Student: An exposed phenylalanine sits on a strand of our target, the ribosome hibernation promotion factor of Staphylococcus aureus. How does this minibinder meet it?

Target: MIRFEIHGDNLTITDAIRNYIEEKIGKLERYFNDVPNAVAHVKVKTYSNSATKIEVTIPLKNVTLRAEERNDDLYAGIDLINNKLERQVRKYKTRINRKSRDRGDQEVFVAELQEMQETQVDNDAYDDNEIEIIRSKEFSLKPMDSEEAVLQMNLLGHDFFVFTDRETDGTSIVYRRKDGKYGLIQTSEQ

Starting binder: GKFDLSGFSKEQRKNMILAASLLIVKVGKLTKEDFDELYDIVYVAKEPEYYDDEDFEEAMDKIEEIAEKYGLSAVLEVLEDIKNQ

Folding the sequences together gives this model.
């Protein structure tokens, strides 16, 4: 059973508000194979301009569900929160109900992380070019020096970039600092 | 000290989590349990639309805890530099 801890800041949590939160969000229990002994932490804050901020956090065994919303209508805000939480429950349903974790091979995970690192952030035209994608993967598989890594990081629109370092034959990272300089940290391990 | 993420977009914060995690996995020799925890951090970070600033700070704190547990000095240096900017 999901239990509720509801805290109001600049607002009295009436029975009507409490019942609406509990009834609306409590329906998430339908997605669990074995309903956990979980606590939904709800914070409701009212600001001087009548805006309301609602935060809901539900720590579970294998995942934490969390949603935040600002809205002038408290009940509309609760509805939006519930939609966000329901979406998360559906998205993570297998993880929520899993008895033991099966995360696959570490080698596959590394490949997935490298692929995600090679995705450009802000270029829709780039997504139409399969040749460019193939070249990017080929690039990240080859050892490179730190100057090349910074160029790759900037091309991809990232602030952090992990690469196989030609100087050390190990794994290194370059990153963009807030002061406009670049950091480089090298390791000797692969 | 908490990580100050106010200057980063959600996509940049995702990139930070992915890069730190990639570095940890490549230089760390994690137990299955700790690998699974890192996997979960990354799996959830793939969908930044579900995260606020506190969620990303918690993910980075957990990444730091793993790095400290395994003595991954390179990861800790990156994290320390981010905090001190």
């Amino acid at each position: 059973m999901i239990r509720f801890e509801i805290h109001g800041d600049n607002l009295t949590i009436t029975d009507a508000i409490r019942n609406y939160i509990e009834e609306k969000i409590g329906k998430l229990e339908r997605y669990f194979n074995d309903v956990p002994n979980a606590v939904a932490h709800v914070k409701v804050k009212t600001y001087s301009n009548s805006a309301t901020k609602i935060e809901v956090t539900i720590p579970l065994k294998n995942v934490t569900l969390r949603a935040e919303e600002r809205n002038d209508d408290l009940y509309a805000g609760i509805d939006l929160i519930n939609n966000k939480l329901e979406r998360q429950v559906r998205k993570y349903k297998t993880r929520i109900n899993r008895k033991s974790r099966d995360r696959g091979d570490q080698e596959v995970f590394v490949a997935e992380l490298q692929e995600m690192q090679e995705t450009q952030v802000d270029n829709d035209a780039y997504d139409d070019n399969e040749i460019e994608i193939i070249r990017s993967k080929e690039f990240s598989l080859k050892p490179m020096d730190s100057e090349e890594a910074v160029l790759q990081m900037n091309l991809l629109g990232h602030d952090f970039f992990v690469f196989t370092d030609r100087e050390t034959d190990g794994t290194s990272i370059v990153y963009r600092r807030k002061d406009g300089k670049y950091g480089l940290i090298q390791t000797s391990e692969q | 000290g908490k990580f100050d993420l106010s200057g980063f977009s959600k996509e940049q914060r995702k990139n930070m989590i992915l890069a730190a995690s990639l570095l940890i996995v490549k230089v760390g020799k994690l137990t299955k349990e700790d690998f699974d925890e890192l996997y979960d951090i990354v799996y959830v970070a793939k969908e930044p639309e579900y995260y606020d600033d506190e969620d990303f700070e918690e993910a980075m704190d957990k990444i730091e805890e793993i790095a400290e547990k395994y003595g991954l000095s390179a990861v800790l240096e990156v994290l320390e530099d981010i905090k001190n900017q």

Tutor: The binder's first helix covers that residue, Phe160, and joins the second helix against the target helix bearing Phe109. The fourth helix reaches the target's Tyr175. All structures and outcomes here are computed, with no experiment behind them. Each mutant is compared with the parent, the best design so far. Residues numbered up to 85 are the binder's unless I say otherwise; higher ones are the target's.

Student: Would a mutant with methionine 16 to valine and leucine 18 to methionine outcompete the parent?

Tutor: No, it is predicted to lose. In the first helix, Val16 still touches Phe160, and Met18 adds Leu113 to its Met116 contact. Valine may suit the helix poorly, but neither edit is isolated.

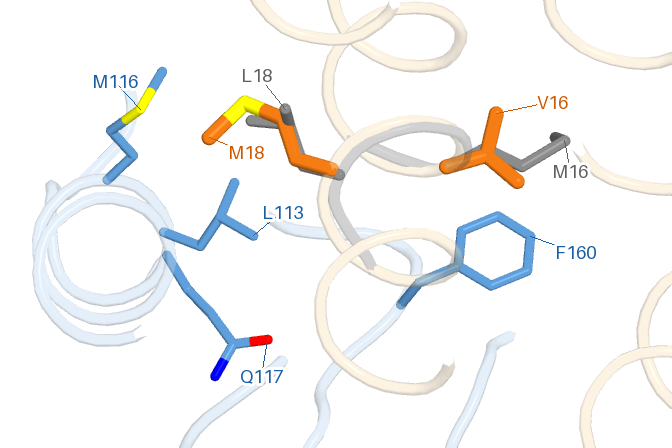
Methionine 16 to valine and leucine 18 to methionine near Leu113, Met116 and Phe160, with old side chains gray, new ones orange and target residues blue. Throughout, dashed lines are the polar contacts of just the one model drawn; only those that persist from model to model count as bonds in the text.

Student: Do lysine 26 to leucine, tyrosine 43 to glutamate and serine 73 to aspartate improve binding?

Tutor: No, predicted binding is far worse. Position 26, late in the first helix, leaves Val110 and Thr171 for Ile173, Ile185 and Thr187. Glu43 reaches Thr94, while Asp73 has no steady partner. The binder shifts, losing Gln12's hydrogen bond to Asp159.

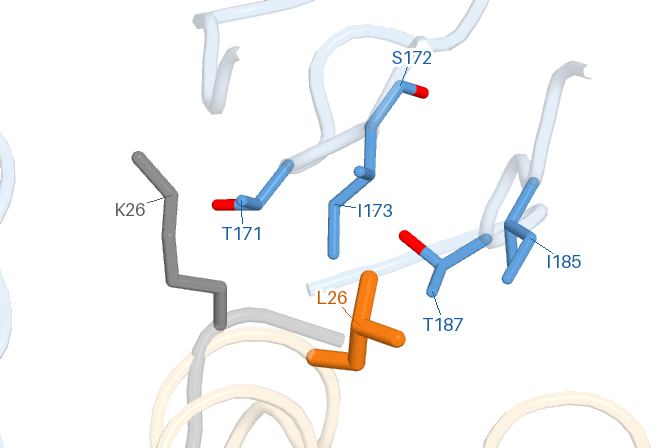
Lysine 26 to leucine near Thr171, Ile173 and Ile185, with the old binder laid onto the new pose.

Student: After methionine 16 to tyrosine, valine 27 to leucine and valine 78 to lysine, does the binder attach better?

Tutor: No, it is predicted to attach far less well, with no reliable placement. The old residues touch Phe160, Thr187 and Ile185, respectively. Crowding Phe160 or putting charge against Ile185 might be responsible.

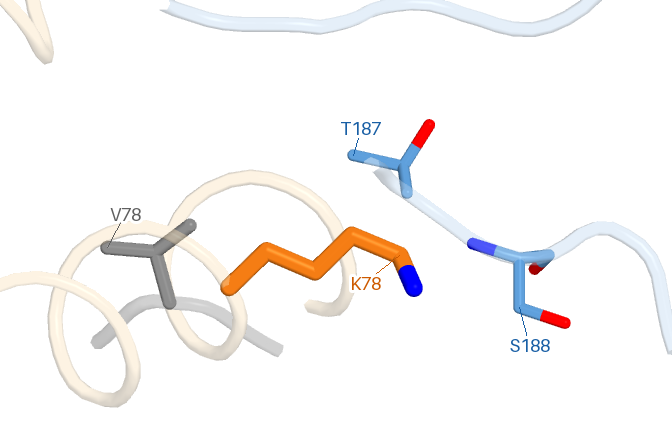
Valine 78 to lysine near Thr187 and Ser188, with the old binder laid onto the new pose.

Student: Up, down or flat: binding after lysine 26 to threonine and glutamate 77 to tryptophan?

Tutor: Sharply down, in the prediction. In the parent, Lys26 lies against Val110 and Thr171, and Glu77 against Ile185. The mutant's position is too uncertain for contacts to explain the drop.

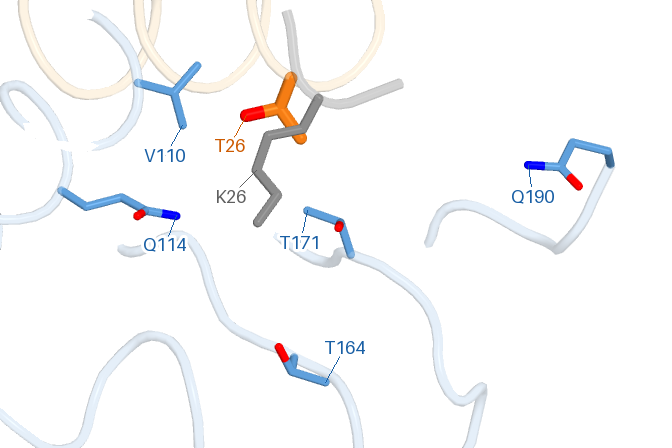
Lysine 26 to threonine near Val110 and Thr171.

Student: How do asparagine 15 to tyrosine and glutamate 47 to glutamine alter recognition?

Tutor: Predicted recognition worsens. From the first helix, Asn15 hydrogen-bonds to the backbone of Asp159 and Phe160. Tyrosine touches Val121 and His158 but loses those bonds, suggesting an amide fits better. Loop position 47 stays unengaged.

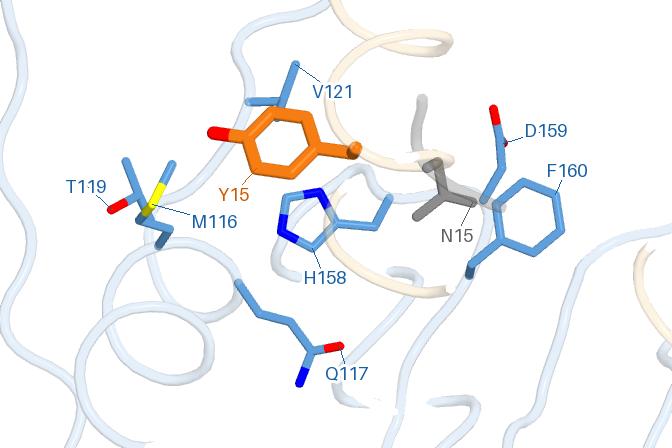
Asparagine 15 to tyrosine near Val121, His158 and Asp159.

Student: Would lysine 26 to histidine with aspartate 52 to glutamine beat the parent?

Tutor: Plausibly not; they are modelled as evenly matched. His26 keeps Thr171 and trades Val110 for Leu141, perhaps an even exchange. Gln52, in a loop, only grazes Arg87. The parent stays.

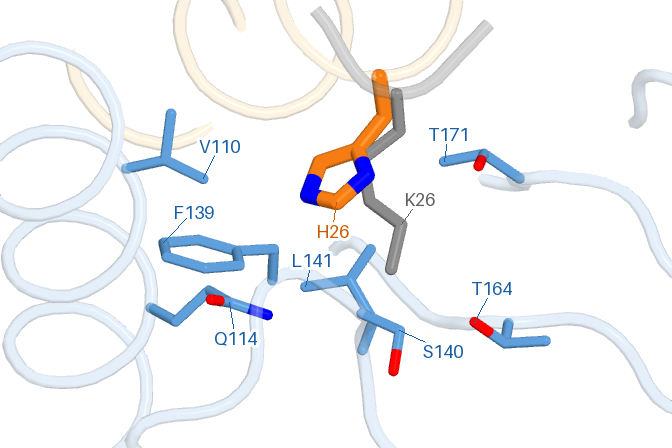
Lysine 26 to histidine near Val110, Leu141 and Thr171.

Student: Do leucine 22 to methionine, lysine 26 to glutamine and aspartate 52 to histidine strengthen binding?

Tutor: No, computed binding weakens. Gln26 keeps lysine's partners, and His52 gains hydrogen bonds to the target's Arg66 and Glu68. In the first helix, Met22 trades Val110 for Gln117, possibly loosening a hydrophobic fit.

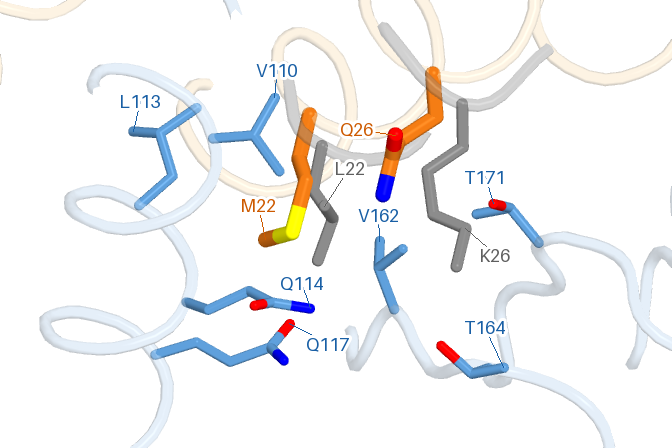
Leucine 22 to methionine and lysine 26 to glutamine near Val110, Leu113 and Thr171.

Student: Does the binder attach better after asparagine 15 to glutamine and leucine 18 to isoleucine?

Tutor: Yes, it is predicted to, and this becomes the parent. Gln15 retains the hydrogen bond to Asp159's backbone, though not Phe160's, while Ile18 touches Gln117 as well as Met116. Keeping an amide while extending the packing may explain the pair's gain.

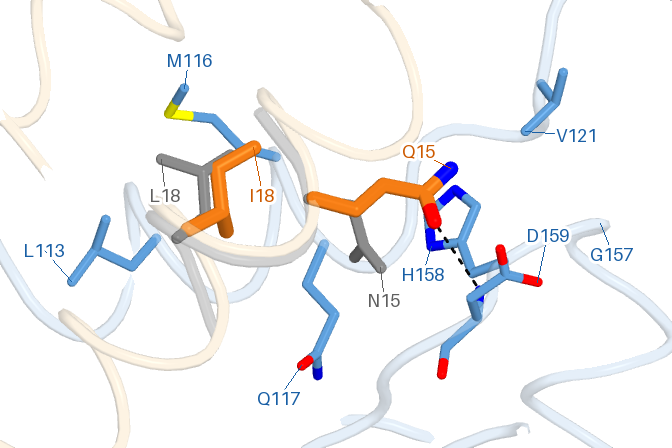
Asparagine 15 to glutamine and leucine 18 to isoleucine near Met116, Gln117 and Asp159.

Student: Up, down or flat after valine 27 to leucine, glycine 28 to alanine and glutamate 77 to glutamine?

Tutor: Predicted binding is up, and all three carry forward. Leu27 keeps Thr187, and position 77 still only brushes Ile185. The backbones of Val25, Ala28 and Leu30 now hydrogen-bond to Gln106. Alanine, less flexible than glycine, might steady this loop, but its share is unknown.

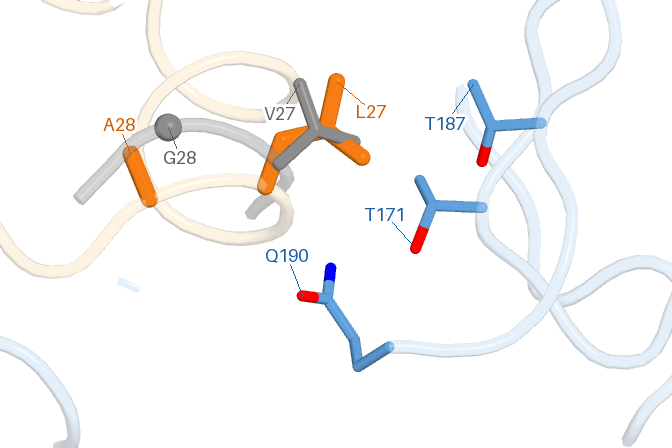
Valine 27 to leucine and glycine 28 to alanine near Thr171 and Thr187.

Student: What happens to recognition with tyrosine 43 to glutamate, valine 44 to leucine and aspartate 52 to proline?

Tutor: Modelled recognition is about unchanged, so the parent stays. In the second helix, Leu44 gains Tyr92 while position 43 loses Thr94, and Pro52 hardly meets the target. The gains and losses may cancel.

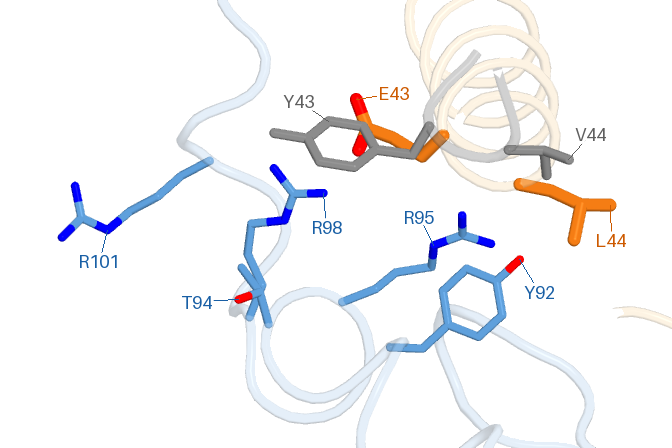
Tyrosine 43 to glutamate and valine 44 to leucine near Tyr92, Thr94 and Arg95.

Student: Would glutamine 12 to arginine, tyrosine 50 to tryptophan and aspartate 52 to glutamate outcompete the parent?

Tutor: Yes, this mutant is expected to win, and it becomes the parent. Early in the first helix, Arg12 replaces a hydrogen bond to Asp159 with a salt bridge, lies against Phe160 and bonds to Arg176's backbone. Its length and positive charge seem well suited there. In the loop, Trp50 keeps Arg90 and Glu52 settles against Arg87, so they may contribute too.

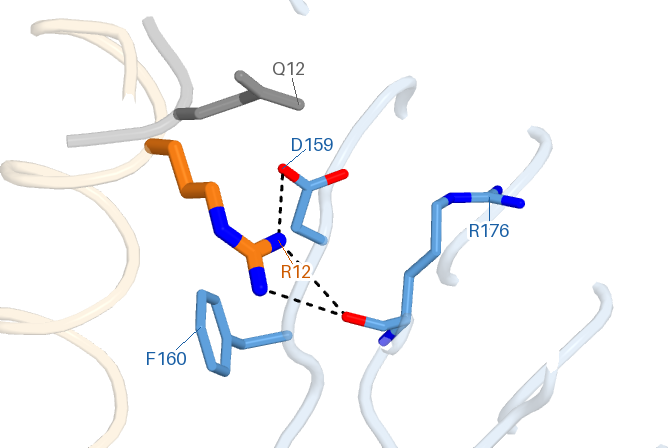
Glutamine 12 to arginine near Asp159, Phe160 and Arg176.

Student: Do arginine 12 to phenylalanine, leucine 23 to isoleucine and glutamine 85 to tryptophan improve binding?

Tutor: No, predicted binding falls. Phe12 preserves the packing but cannot make arginine's polar bonds. Ile23 loses Thr171, and the terminal Trp85 loses a hydrogen bond to Lys178's backbone. Aromatic bulk seems a poor substitute.

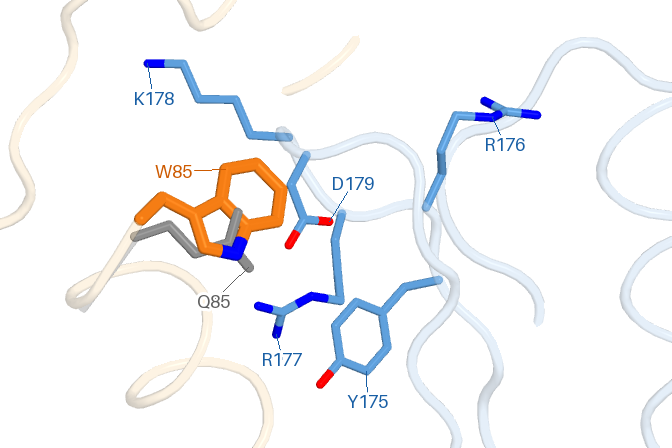
Glutamine 85 to tryptophan near Arg176, Arg177 and Lys178.

Student: After arginine 12 to glutamine, leucine 27 to valine and glutamate 52 to aspartate, does it attach better?

Tutor: No, less well in the prediction. These reversions reduce the Asp159 salt bridge to a hydrogen bond and release Arg87, although Val27 touches both Thr171 and Thr187. That supports the longer side chains as a group.

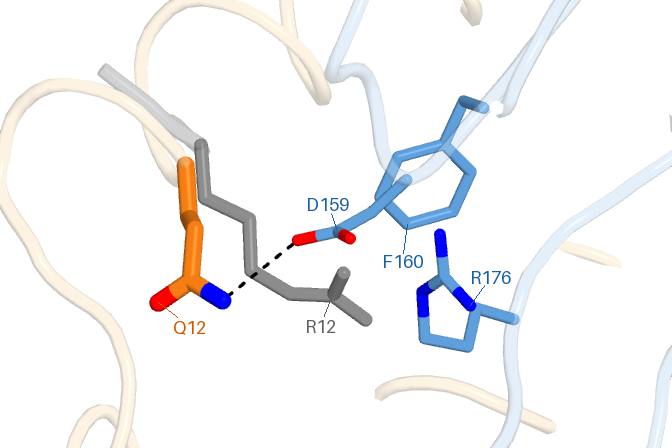
Arginine 12 to glutamine near Asp159, Phe160 and Arg176.

Student: Up, down or flat after alanine 19 to isoleucine, leucine 38 to tryptophan and tyrosine 39 to aspartate?

Tutor: Far down, as computed. In the second helix, Trp38 keeps Phe109, but Asp39 gives it up while forming salt bridges to Arg101 and Arg103. Ile19 adds bulk beside Phe160, and Arg12 loses its packing there. New charge pairs apparently cannot offset disturbing both aromatic patches.

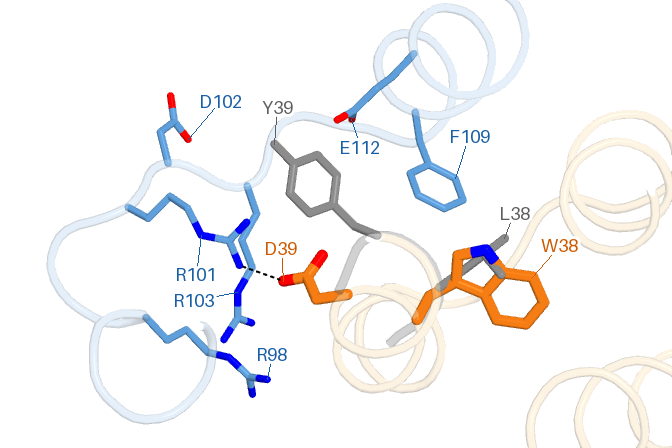
Tyrosine 39 to aspartate and leucine 38 to tryptophan near Arg101, Arg103 and Phe109.

Student: How do isoleucine 18 to asparagine and phenylalanine 35 to tryptophan alter recognition?

Tutor: It is predicted to worsen. Trp35, in the second helix, keeps the same partners, and Asn18 adds a hydrogen bond to Leu113's backbone. The cost may lie nearby, where Leu22 loses Val110, Leu23 loses Val162 and Val25 loses its bond to Gln106.

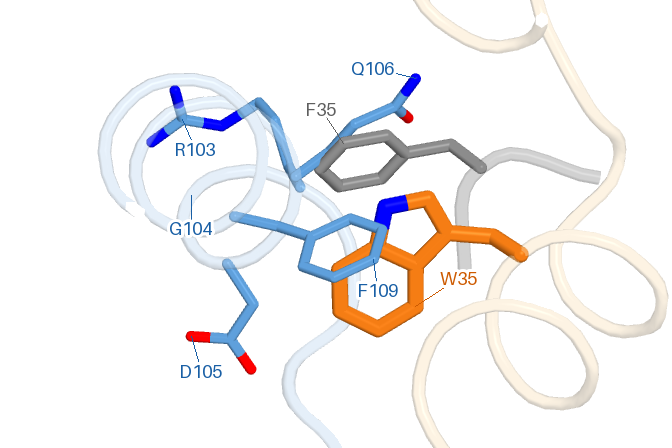
Phenylalanine 35 to tryptophan near Asp105, Gln106 and Phe109.

Student: Would aspartate 40 to phenylalanine with glutamine 85 to aspartate beat the parent?

Tutor: Plausibly not; the prediction puts them level, and the parent stays. Phe40 exchanges salt bridges to Arg101 and Arg103 for packing around Tyr92. Asp85 gains a salt bridge to Arg177 but approaches the negative Asp179, which may offset it.

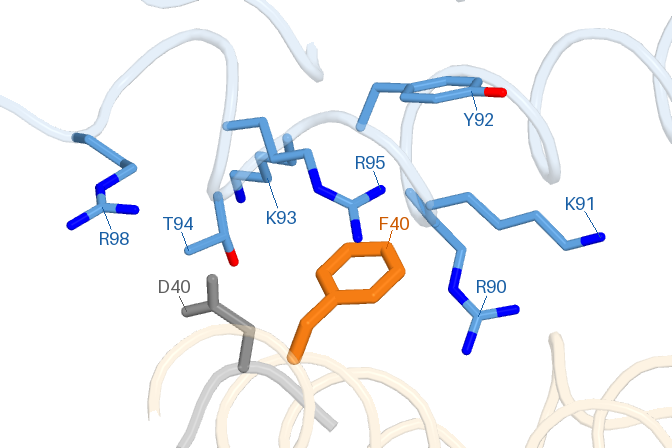
Aspartate 40 to phenylalanine near Arg90, Lys91, Tyr92 and Thr94.

Student: Do phenylalanine 35 to tyrosine and valine 78 to tyrosine make it bind better?

Tutor: No, modelled binding is worse. Tyr35 adds hydrogen bonds to the backbone from Arg103 to Asp105, while Tyr78, in the fourth helix, trades Ile185 for Ile173. Glu11 loses Val121 and Asp4 loses Lys178, hinting that the added bulk unsettles distant contacts.

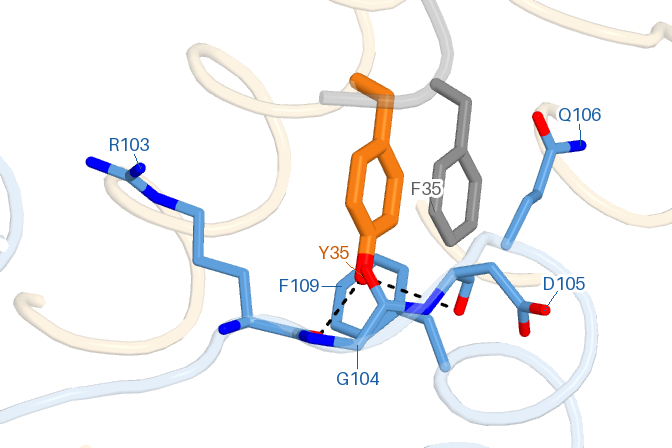
Phenylalanine 35 to tyrosine near Arg103, Gly104, Asp105 and Phe109.

Student: Which design is best overall?

Tutor: The one carrying Arg12, Gln15, Ile18, Leu27, Ala28, Trp50, Glu52 and Gln77. It is predicted to bind far better than the start, with a confidently modelled interface.

Final binder: GKFDLSGFSKERRKQMIIAASLLIVKLAKLTKEDFDELYDIVYVAKEPEWYEDEDFEEAMDKIEEIAEKYGLSAVLQVLEDIKNQ

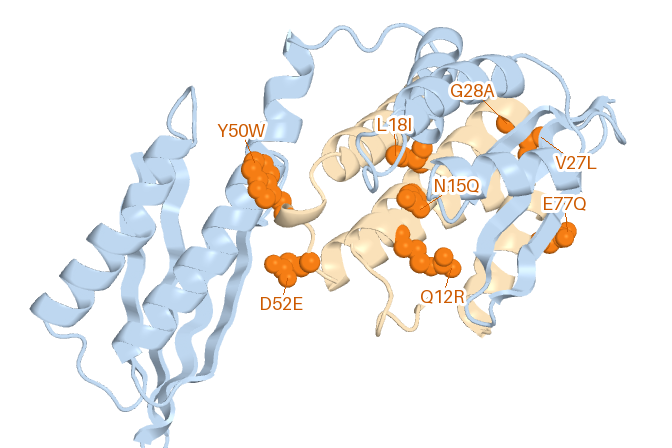
The final complex, with the target pale blue, the binder pale orange and side chains that differ from the start as orange spheres.

Student: What does this target want from a binder?

Tutor: The predictions favor a closely fitted hydrophobic centre: Met16 and small Ala19 against Phe160, Ile18 against Met116, leucines 22 and 23 against Val162, and aromatic Phe35 and Tyr39 around Phe109. Compact Val78 covers Tyr175 and Ile185.

Around that centre, they favor a long positive side chain at 12 for Asp159, an amide at 15 for that residue's backbone, and a loop around Ala28 offering its backbone to Gln106. Asp81 pairs with Arg177, and Trp50 and Glu52 rest against Arg90 and Arg87. Lysine or histidine appears acceptable at 26.

They disfavor extra bulk at 19, 35 or 78, aromatics that remove the polar bonds at 12 or 15, and trading the ring at 39 for charge. Because the edits come in groups, each preference is an inference, but added contacts repeatedly fail to help when existing ones are lost.